# Mutations in a helical minibinder against bacterial cytidine deaminase

Target, a bacterial cytidine deaminase: MAESAPHFGESTSLSLYPAMTDVHSHASEIDPPSDEDVQRLIQAAISARDHAYAPHSHFYVGAALLTHDGRIVEGCNVENASYSLTQCAERTAVCTAVAGGYRMFHAVAIASIGGAMPCGACRQVLAEFGSDLYVYTIDVIDGDQQMRRLSELLPDAFSTSDIPKR

Starting binder, 67 residues: MSERIEKFLEDRFDYLMEADDGQEAYSELYHKLEEEFGDLAEEIFDLYVEELERVYSLAMKAKRALQ

The predicted pose of the binder on its target:
């Protein structure tokens, strides 16, 4: 009759009732993926990077999306001689996921030299689907990893005040 | 030839240390290799790519540490 360690779980439900949420509280309700899922996701992004088509820059990027139901969808950058037509790795992963019938995302991992966070255009592509994603990056040179929430990277996308005054 | 390549790349190492966008910086580097060395550009890039990658990775770490 060994007693289980009760480490979890002062429970996410103790102080939250779904019916009491308002617009400003939705961005922080989703738990991060498990450490195991994060590592699977990062490895998928590294693997996807091997398929990148980057003859114009030789800067190869891989991405992997984790859907809410636990699937991993890979993407990689696809360059075009006309730079404005280049597709970033995150966008190709999003397009692949949507074409496969998945539009609810939990996290994304991005693998490159330097481990840079997504550019502004790719942040907007990810933000379109409404989730405040967990964004993981890995520098493929030394394995350095970082995490940011999408709302930290694009705070105006999670605000109703973005209409140009203009 | 080798001396010319080394001088060319010394100027580009400084650029990579300062660049914010790796894809754009690498694209510019590769285009300038093609302008200077023509058909040899790919071979030259391949010979130096590992050093370029380490320089850029270190620059990105340094920039993150300043934030």
């Amino acid at each position: 009759m060994a007693e289980s360690a009760p480490h979890f779980g002062e429970s996410t439900s103790l102080s939250l009732y779904p019916a009491m949420t308002d617009v400003h509280s939705h961005a922080s309700e989703i738990d991060p993926p498990s450490d195991e899922d994060v590592q699977r996701l990062i490895q998928a992004a590294i693997s996807a990077r091997d398929h990148a088509y980057a003859p114009h820059s030789h800067f190869y990027v891989g991405a992997a999306l984790l859907t809410h139901d636990g699937r991993i969808v890979e993407g990689c950058n696809v360059e075009n001689a006309s730079y404005s037509l280049t597709q970033c790795a995150e966008r190709t992963a999003v397009c692949t996921a949507v074409a496969g019938g998945y539009r609810m995302f939990h996290a994304v991992a991005i693998a490159s030299i330097g481990g840079a966070m997504p550019c502004g255009a790719c942040r907007q592509v990810l933000a379109e689907f409404g989730s405040d994603l967990y964004v993981y990056t890995i520098d493929v040179i030394d394995g350095d990893q970082q995490m940011r929430r999408l709302s930290e990277l694009l705070p105006d996308a999670f605000s109703t005040s973005d209409i140009p005054k203009r | 030839m080798s001396e010319r390549i080394e001088k060319f790349l010394e100027d580009r190492f400084d650029y990579l240390m300062e660049a914010d966008d790796g894809q754009e910086a690498y694209s510019e580097l590769y285009h300038k290799l093609e302008e200077e060395f023509g058909d040899l550009a790919e071979e030259i890039f391949d010979l130096y790519v590992e050093e370029l990658e380490r320089v850029y990775s270190l620059a990105m770490k340094a920039k993150r540490a300043l934030q």

The site combines a target loop running from His56 to Phe59, a loop from Ile113 to Ala116, and an acidic patch where Asp139, Asp142 and Asp144 flank Ile141. Binder helix 2 lies against the first loop, while helix 3 extends across the second to the acidic patch. All structures and binding effects described here are computed, and none has been tested by experiment.

## Helix 2 and its partner, helix 3

The first trial puts leucine in place of binder Gln23, threonine in place of Ser27 and histidine in place of Lys61; predicted binding is diminished. Originally, Gln23 rests on target Phe59 and hydrogen-bonds to Glu79, Ser27 touches target Ser57, and Lys61 forms salt bridges with target Asp139 and Asp142. The variant cannot be placed reliably. Lost polar contacts may contribute, but no mutation can be singled out.

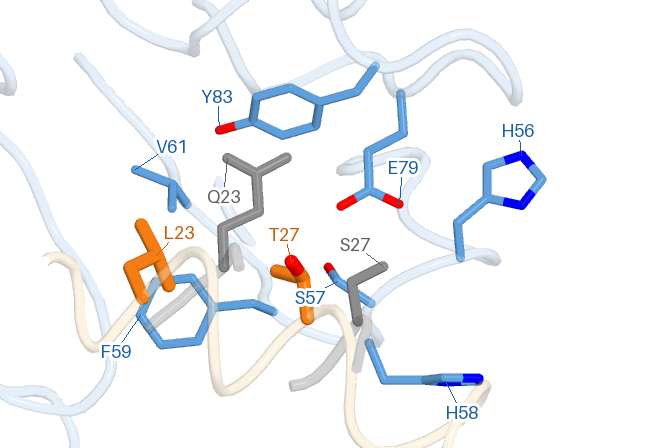
Leucine and threonine at binder positions 23 and 27, overlaid on the earlier pose near target Ser57, Phe59 and Glu79, with old side chains gray, new ones orange and target residues blue. Throughout, dashed lines are the polar contacts of just the one model drawn; only those that persist from model to model count as bonds in the text.

The model suggests that leucine in place of binder Gly22, isoleucine in place of Tyr26 and aspartate in place of Ser57 leave affinity lower than before. In the starting design, Gly22 grazes target Phe59, Tyr26 lies on target Ser57 and Phe59, and binder Ser57 hydrogen-bonds to target Asp139 and touches Ile141. No dependable complex emerges. Repulsion between the new aspartate and target Asp139 is one possible cause.

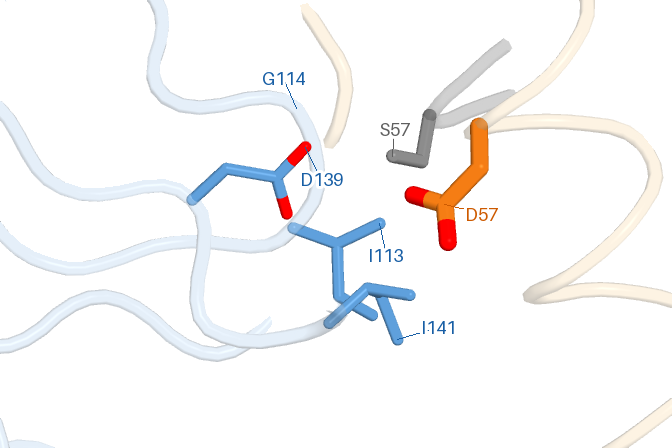
Aspartate in place of binder Ser57, overlaid on the earlier pose near target Asp139 and Ile141.

Methionine in place of binder Glu51 appears detrimental to predicted binding. This helix 3 glutamate has no stable target contact, and the variant's placement is uncertain, so contacts do not explain the loss.

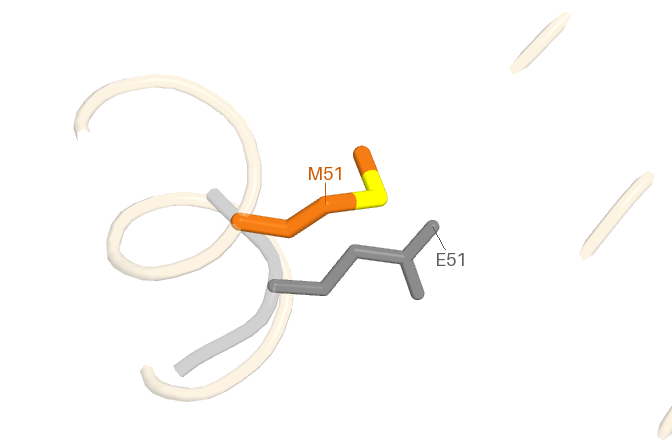
Methionine in place of binder Glu51, with no target residue close enough to draw.

Versus the best design so far, still the starting one, glutamate in place of binder Lys61 is predicted to bind worse. The bound arrangement is unresolved, but reversing the charge probably turns attraction to target Asp139 and Asp142 into repulsion.

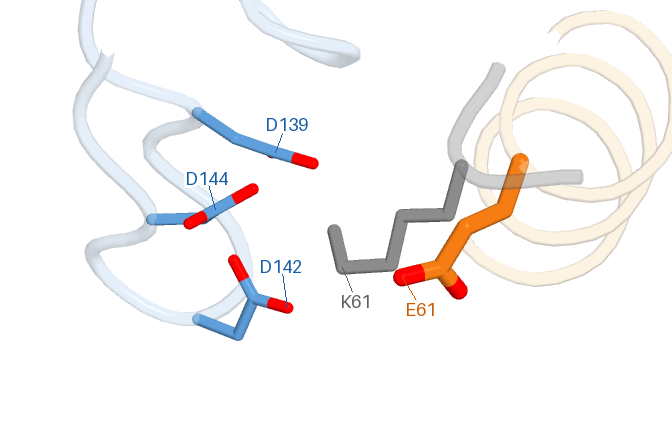
Glutamate in place of binder Lys61, overlaid on the earlier pose near target Asp139, Asp142 and Asp144.

## The surface around target Phe59

The variant with tryptophan in place of binder Tyr26 probably binds better, according to the model. Both residues lie against target Ser57 and Phe59, so the larger indole ring may simply cover the same surface more fully. This mutation is carried forward.

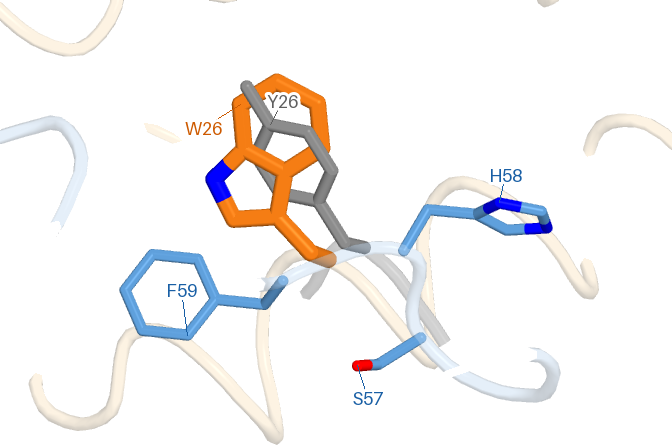
Tryptophan in place of binder Tyr26, beside target Ser57, His58 and Phe59.

The next mutant adds alanine in place of binder Gly22; computed binding is greatly enhanced. Where glycine only brushes target Phe59, alanine packs against it. Nearby, binder Asp20 and Asp21 gain contact with target Cys119, and Asp20 hydrogen-bonds to the backbone of target Gly120. The methyl group plausibly fills a small gap and steadies helix 2, since alanine favors a helix more than glycine does. Ala22 joins Trp26 in the best design so far.

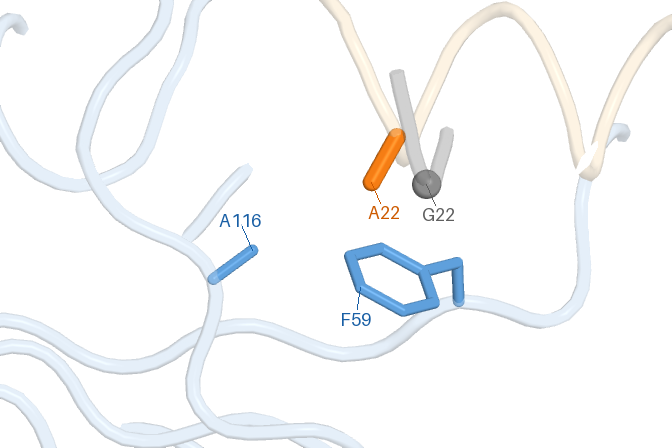
Alanine in place of binder Gly22, beside target Phe59 and Ala116.

## Along helix 3 to the acidic patch

Modelling indicates that alanine in place of binder Glu51 leaves affinity much lower than before. As with methionine, no reliable complex results, although there is no steady contact to lose. The glutamate may matter through the binder's own fold or charge balance.

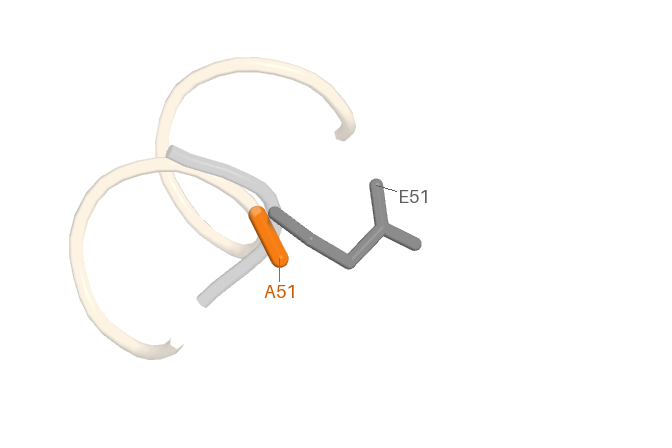
Alanine in place of binder Glu51, overlaid on the earlier pose, with no target residue in range.

Histidine in place of binder Phe45 appears strongly detrimental to modelled binding. Either ring touches target His58. Elsewhere, binder Asp20 loses target Cys119 and Gly120, and Asp21 loses a hydrogen bond to target Tyr83. Meanwhile, binder Trp26 gains target Ile113 and a hydrogen bond to the His58 backbone, and binder Tyr56 gains target Phe59. These mixed changes give no clear explanation, though the smaller, more polar ring may support local packing less well.

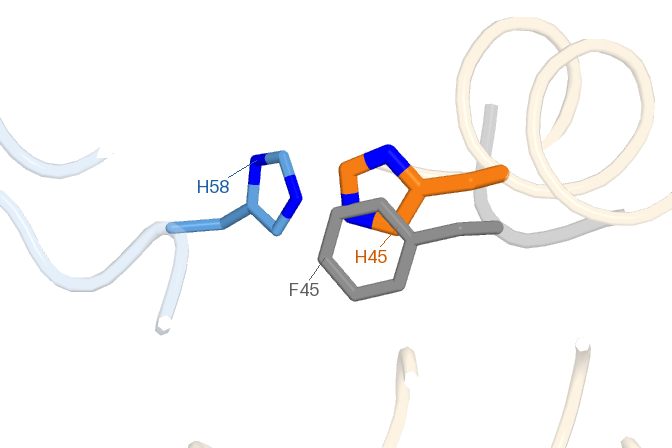
Histidine in place of binder Phe45, beside target His58.

Compared with the best design so far, leucine in place of binder Lys61 is expected to bind far worse. Here the lysine pairs with target Asp142 and touches Asp144, whereas the variant has no well-defined position. Together with the glutamate trial, this suggests that positive charge matters and that merely avoiding repulsion is insufficient.

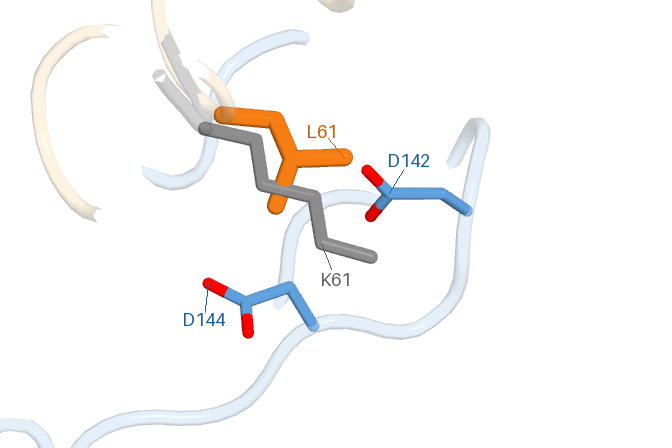
Leucine in place of binder Lys61, near target Asp142 and Asp144.

The variant with methionine in place of binder Arg64 is predicted to bind far worse. Arginine hydrogen-bonds to the backbone of target Gly114, forms a salt bridge with Asp144 and leans on Gln146. Methionine is also long and flexible but offers neither the charge nor the hydrogen-bond donors, which may be why no convincing complex forms.

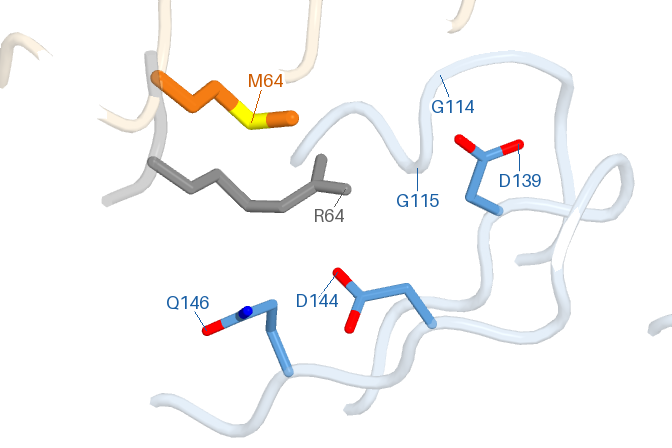
Methionine in place of binder Arg64, near target Gly114, Asp144 and Gln146.

Another mutant has tryptophan in place of binder Glu53; predicted binding is sharply diminished. Tryptophan retains the contact with target Ile113 and reaches His58 and Tyr60, while binder Gln23 gains a hydrogen bond to target Asn77. However, binder Ser27 loses its hold on target His56 and Ser57, and binder Tyr30 leaves target His58. The bulky ring seems to win its contacts by unseating helix 2 from this loop.

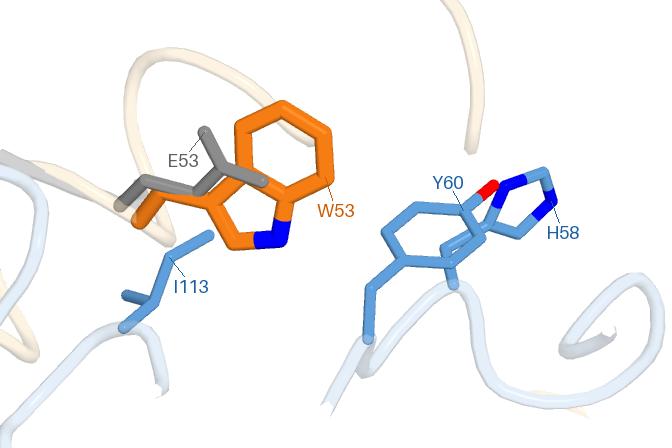
Tryptophan in place of binder Glu53, beside target His58, Tyr60 and Ile113.

The model suggests that valine in place of binder Arg64 leaves affinity far lower than before. The variant cannot be positioned with confidence. Short, nonpolar and poorly suited to helices, valine is unlikely to replace arginine's link between target Gly114 and Asp144.

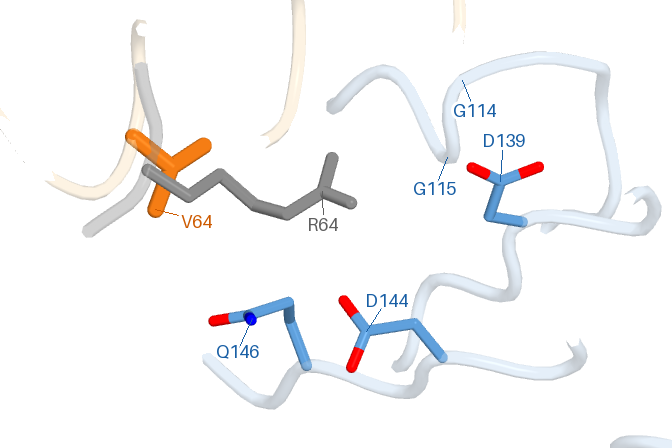
Valine in place of binder Arg64, near target Gly114, Asp144 and Gln146.

Phenylalanine in place of binder Glu24, methionine in place of Phe45 and glycine in place of Arg64 together appear highly detrimental to computed binding. Beforehand, Glu24 meets target Tyr83 through packing and a backbone hydrogen bond, and Phe45 touches target His58. The new contacts cannot be determined. Losing Arg64 could suffice, given the single mutations there, but the other changes may contribute.

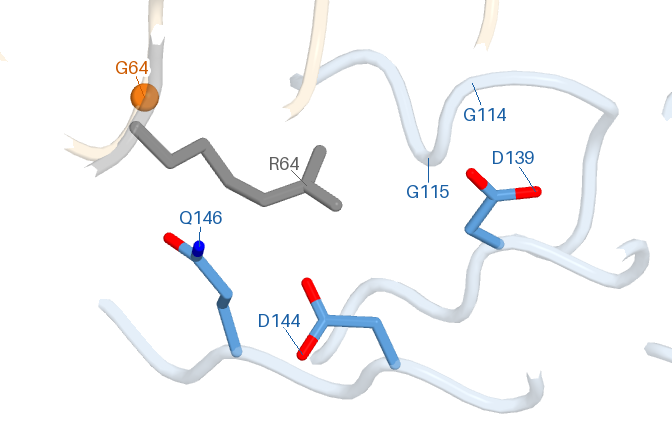
Glycine in place of binder Arg64, near target Gly114, Asp144 and Gln146.

Against the best design so far, a binder with aspartate in place of Ser27, tyrosine in place of Phe45 and tyrosine in place of Arg64 is predicted to bind far worse. Its placement is unreliable. Aspartate probably cannot reproduce serine's hydrogen bond to the target His56 backbone, Tyr45 adds a hydroxyl to the ring facing target His58, and Tyr64 cannot form a salt bridge with target Asp144. Their separate effects are unknown.

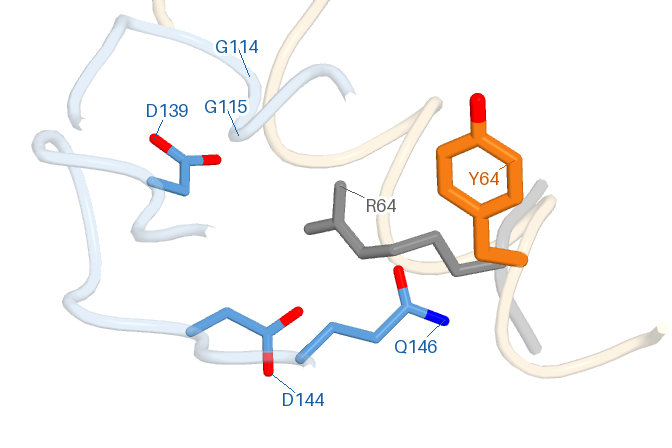
Tyrosine in place of binder Arg64, overlaid on the earlier pose near target Gly114 and Asp144.

## The connecting loop and helix 3

The variant with glycine in place of binder Asp39, serine in place of Ala41 and aspartate in place of Glu42 probably binds better, by the model's estimate. These positions, in the loop before helix 3 and at its start, make no lasting target contact before or after. Elsewhere, binder Trp26 gains target Ile113 and a hydrogen bond to the His58 backbone, and binder Glu53 gains target Ile141. Binder Asp20 releases target Cys119 and Gly120, and Asp21 releases target Tyr83.

The altered loop may let the helices settle differently. Much the same contact changes accompany histidine at binder position 45, however, so they do not explain the gain alone. All three mutations are carried forward.

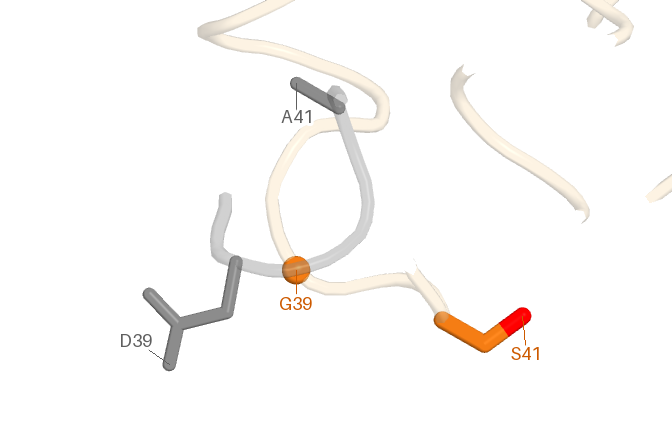
Glycine and serine at binder positions 39 and 41, with the old binder overlaid on the new pose and no target residue in range.

The next mutant carries aspartate in place of binder Ser27, aspartate in place of Glu53 and lysine in place of Arg64; modelled binding is greatly diminished. The original residues contact target Ser57, Ile113 with Ile141, and Gly114 with Asp144, respectively, and the variant yields no trustworthy complex. Charge is conserved at positions 53 and 64, so reach and hydrogen-bond geometry may matter, although the new charge at position 27 could equally be responsible.

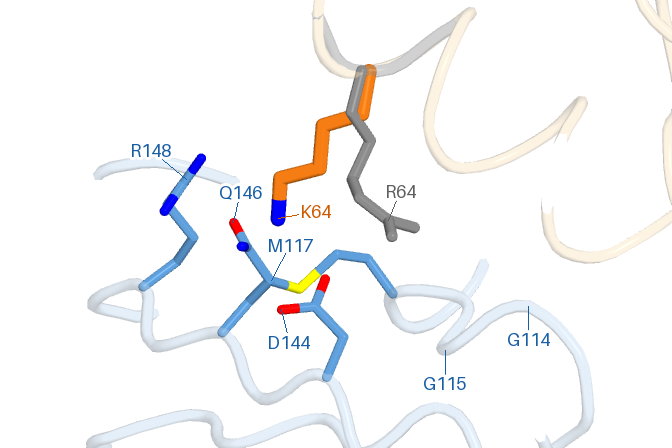
Lysine in place of binder Arg64, overlaid on the earlier pose near target Gly114, Asp144 and Gln146.

The model suggests that valine in place of binder Ala62 leaves affinity about where it was. Neither residue steadily contacts the target, consistent with a position that tolerates a little extra bulk. Binder Ala22 regains contact with target Phe59 as Tyr56 loses it, and binder Gln23 hydrogen-bonds to target Glu79. The mutation is not retained.

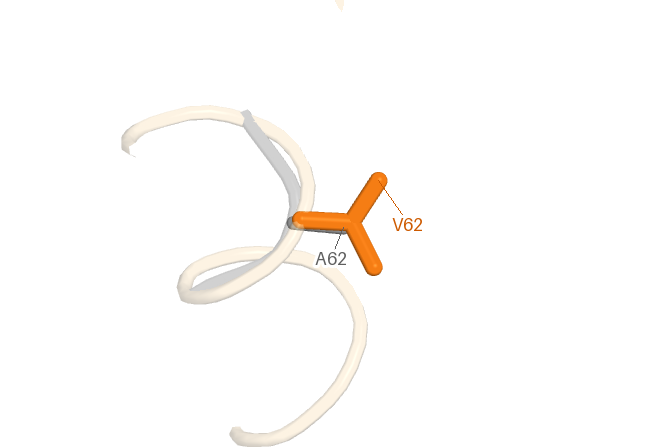
Valine in place of binder Ala62, with no target residue close enough to draw.

## The whole interface

The best design overall carries Ala22, Trp26, Gly39, Ser41 and Asp42. Its interface is modelled with confidence, and it is predicted to bind far better than the starting design.

Final binder: MSERIEKFLEDRFDYLMEADDAQEAWSELYHKLEEEFGGLSDEIFDLYVEELERVYSLAMKAKRALQ

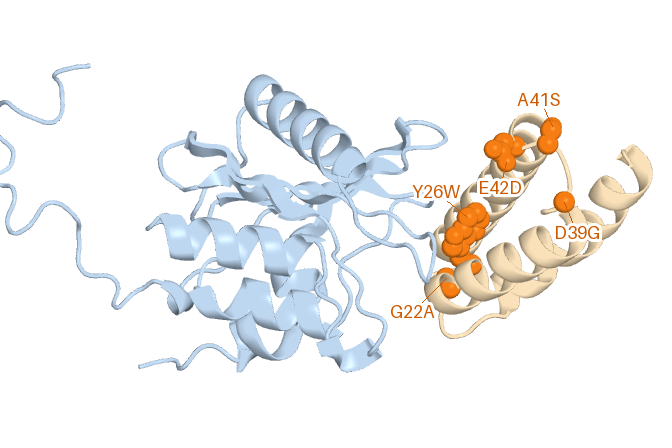
The final complex, with the target pale blue, the binder pale orange and side chains that differ from the start as orange spheres.

The predictions favor a binder that covers the target's His56 to Phe59 loop with aromatic side chains, notably Trp26 supported by Tyr30 and Tyr56, with Gln23, Ser27 and His31 alongside. They prefer alanine to glycine at binder position 22, and phenylalanine to histidine at 45. Along helix 3, binder Glu53, Tyr56 and Met60 cover target Ile113 and Gly114, while binder Ser57 hydrogen-bonds to target Asp139. The acidic patch calls for positive partners: Lys61 for target Asp142, and Arg64 for target Asp144 and the Gly114 backbone.

The same predictions argue against neutral or acidic residues at binder position 61, uncharged ones at 64, and tryptophan's bulk at 53. Away from the contact surface, they favor keeping Glu51 and adopting Gly39, Ser41 and Asp42 as a set.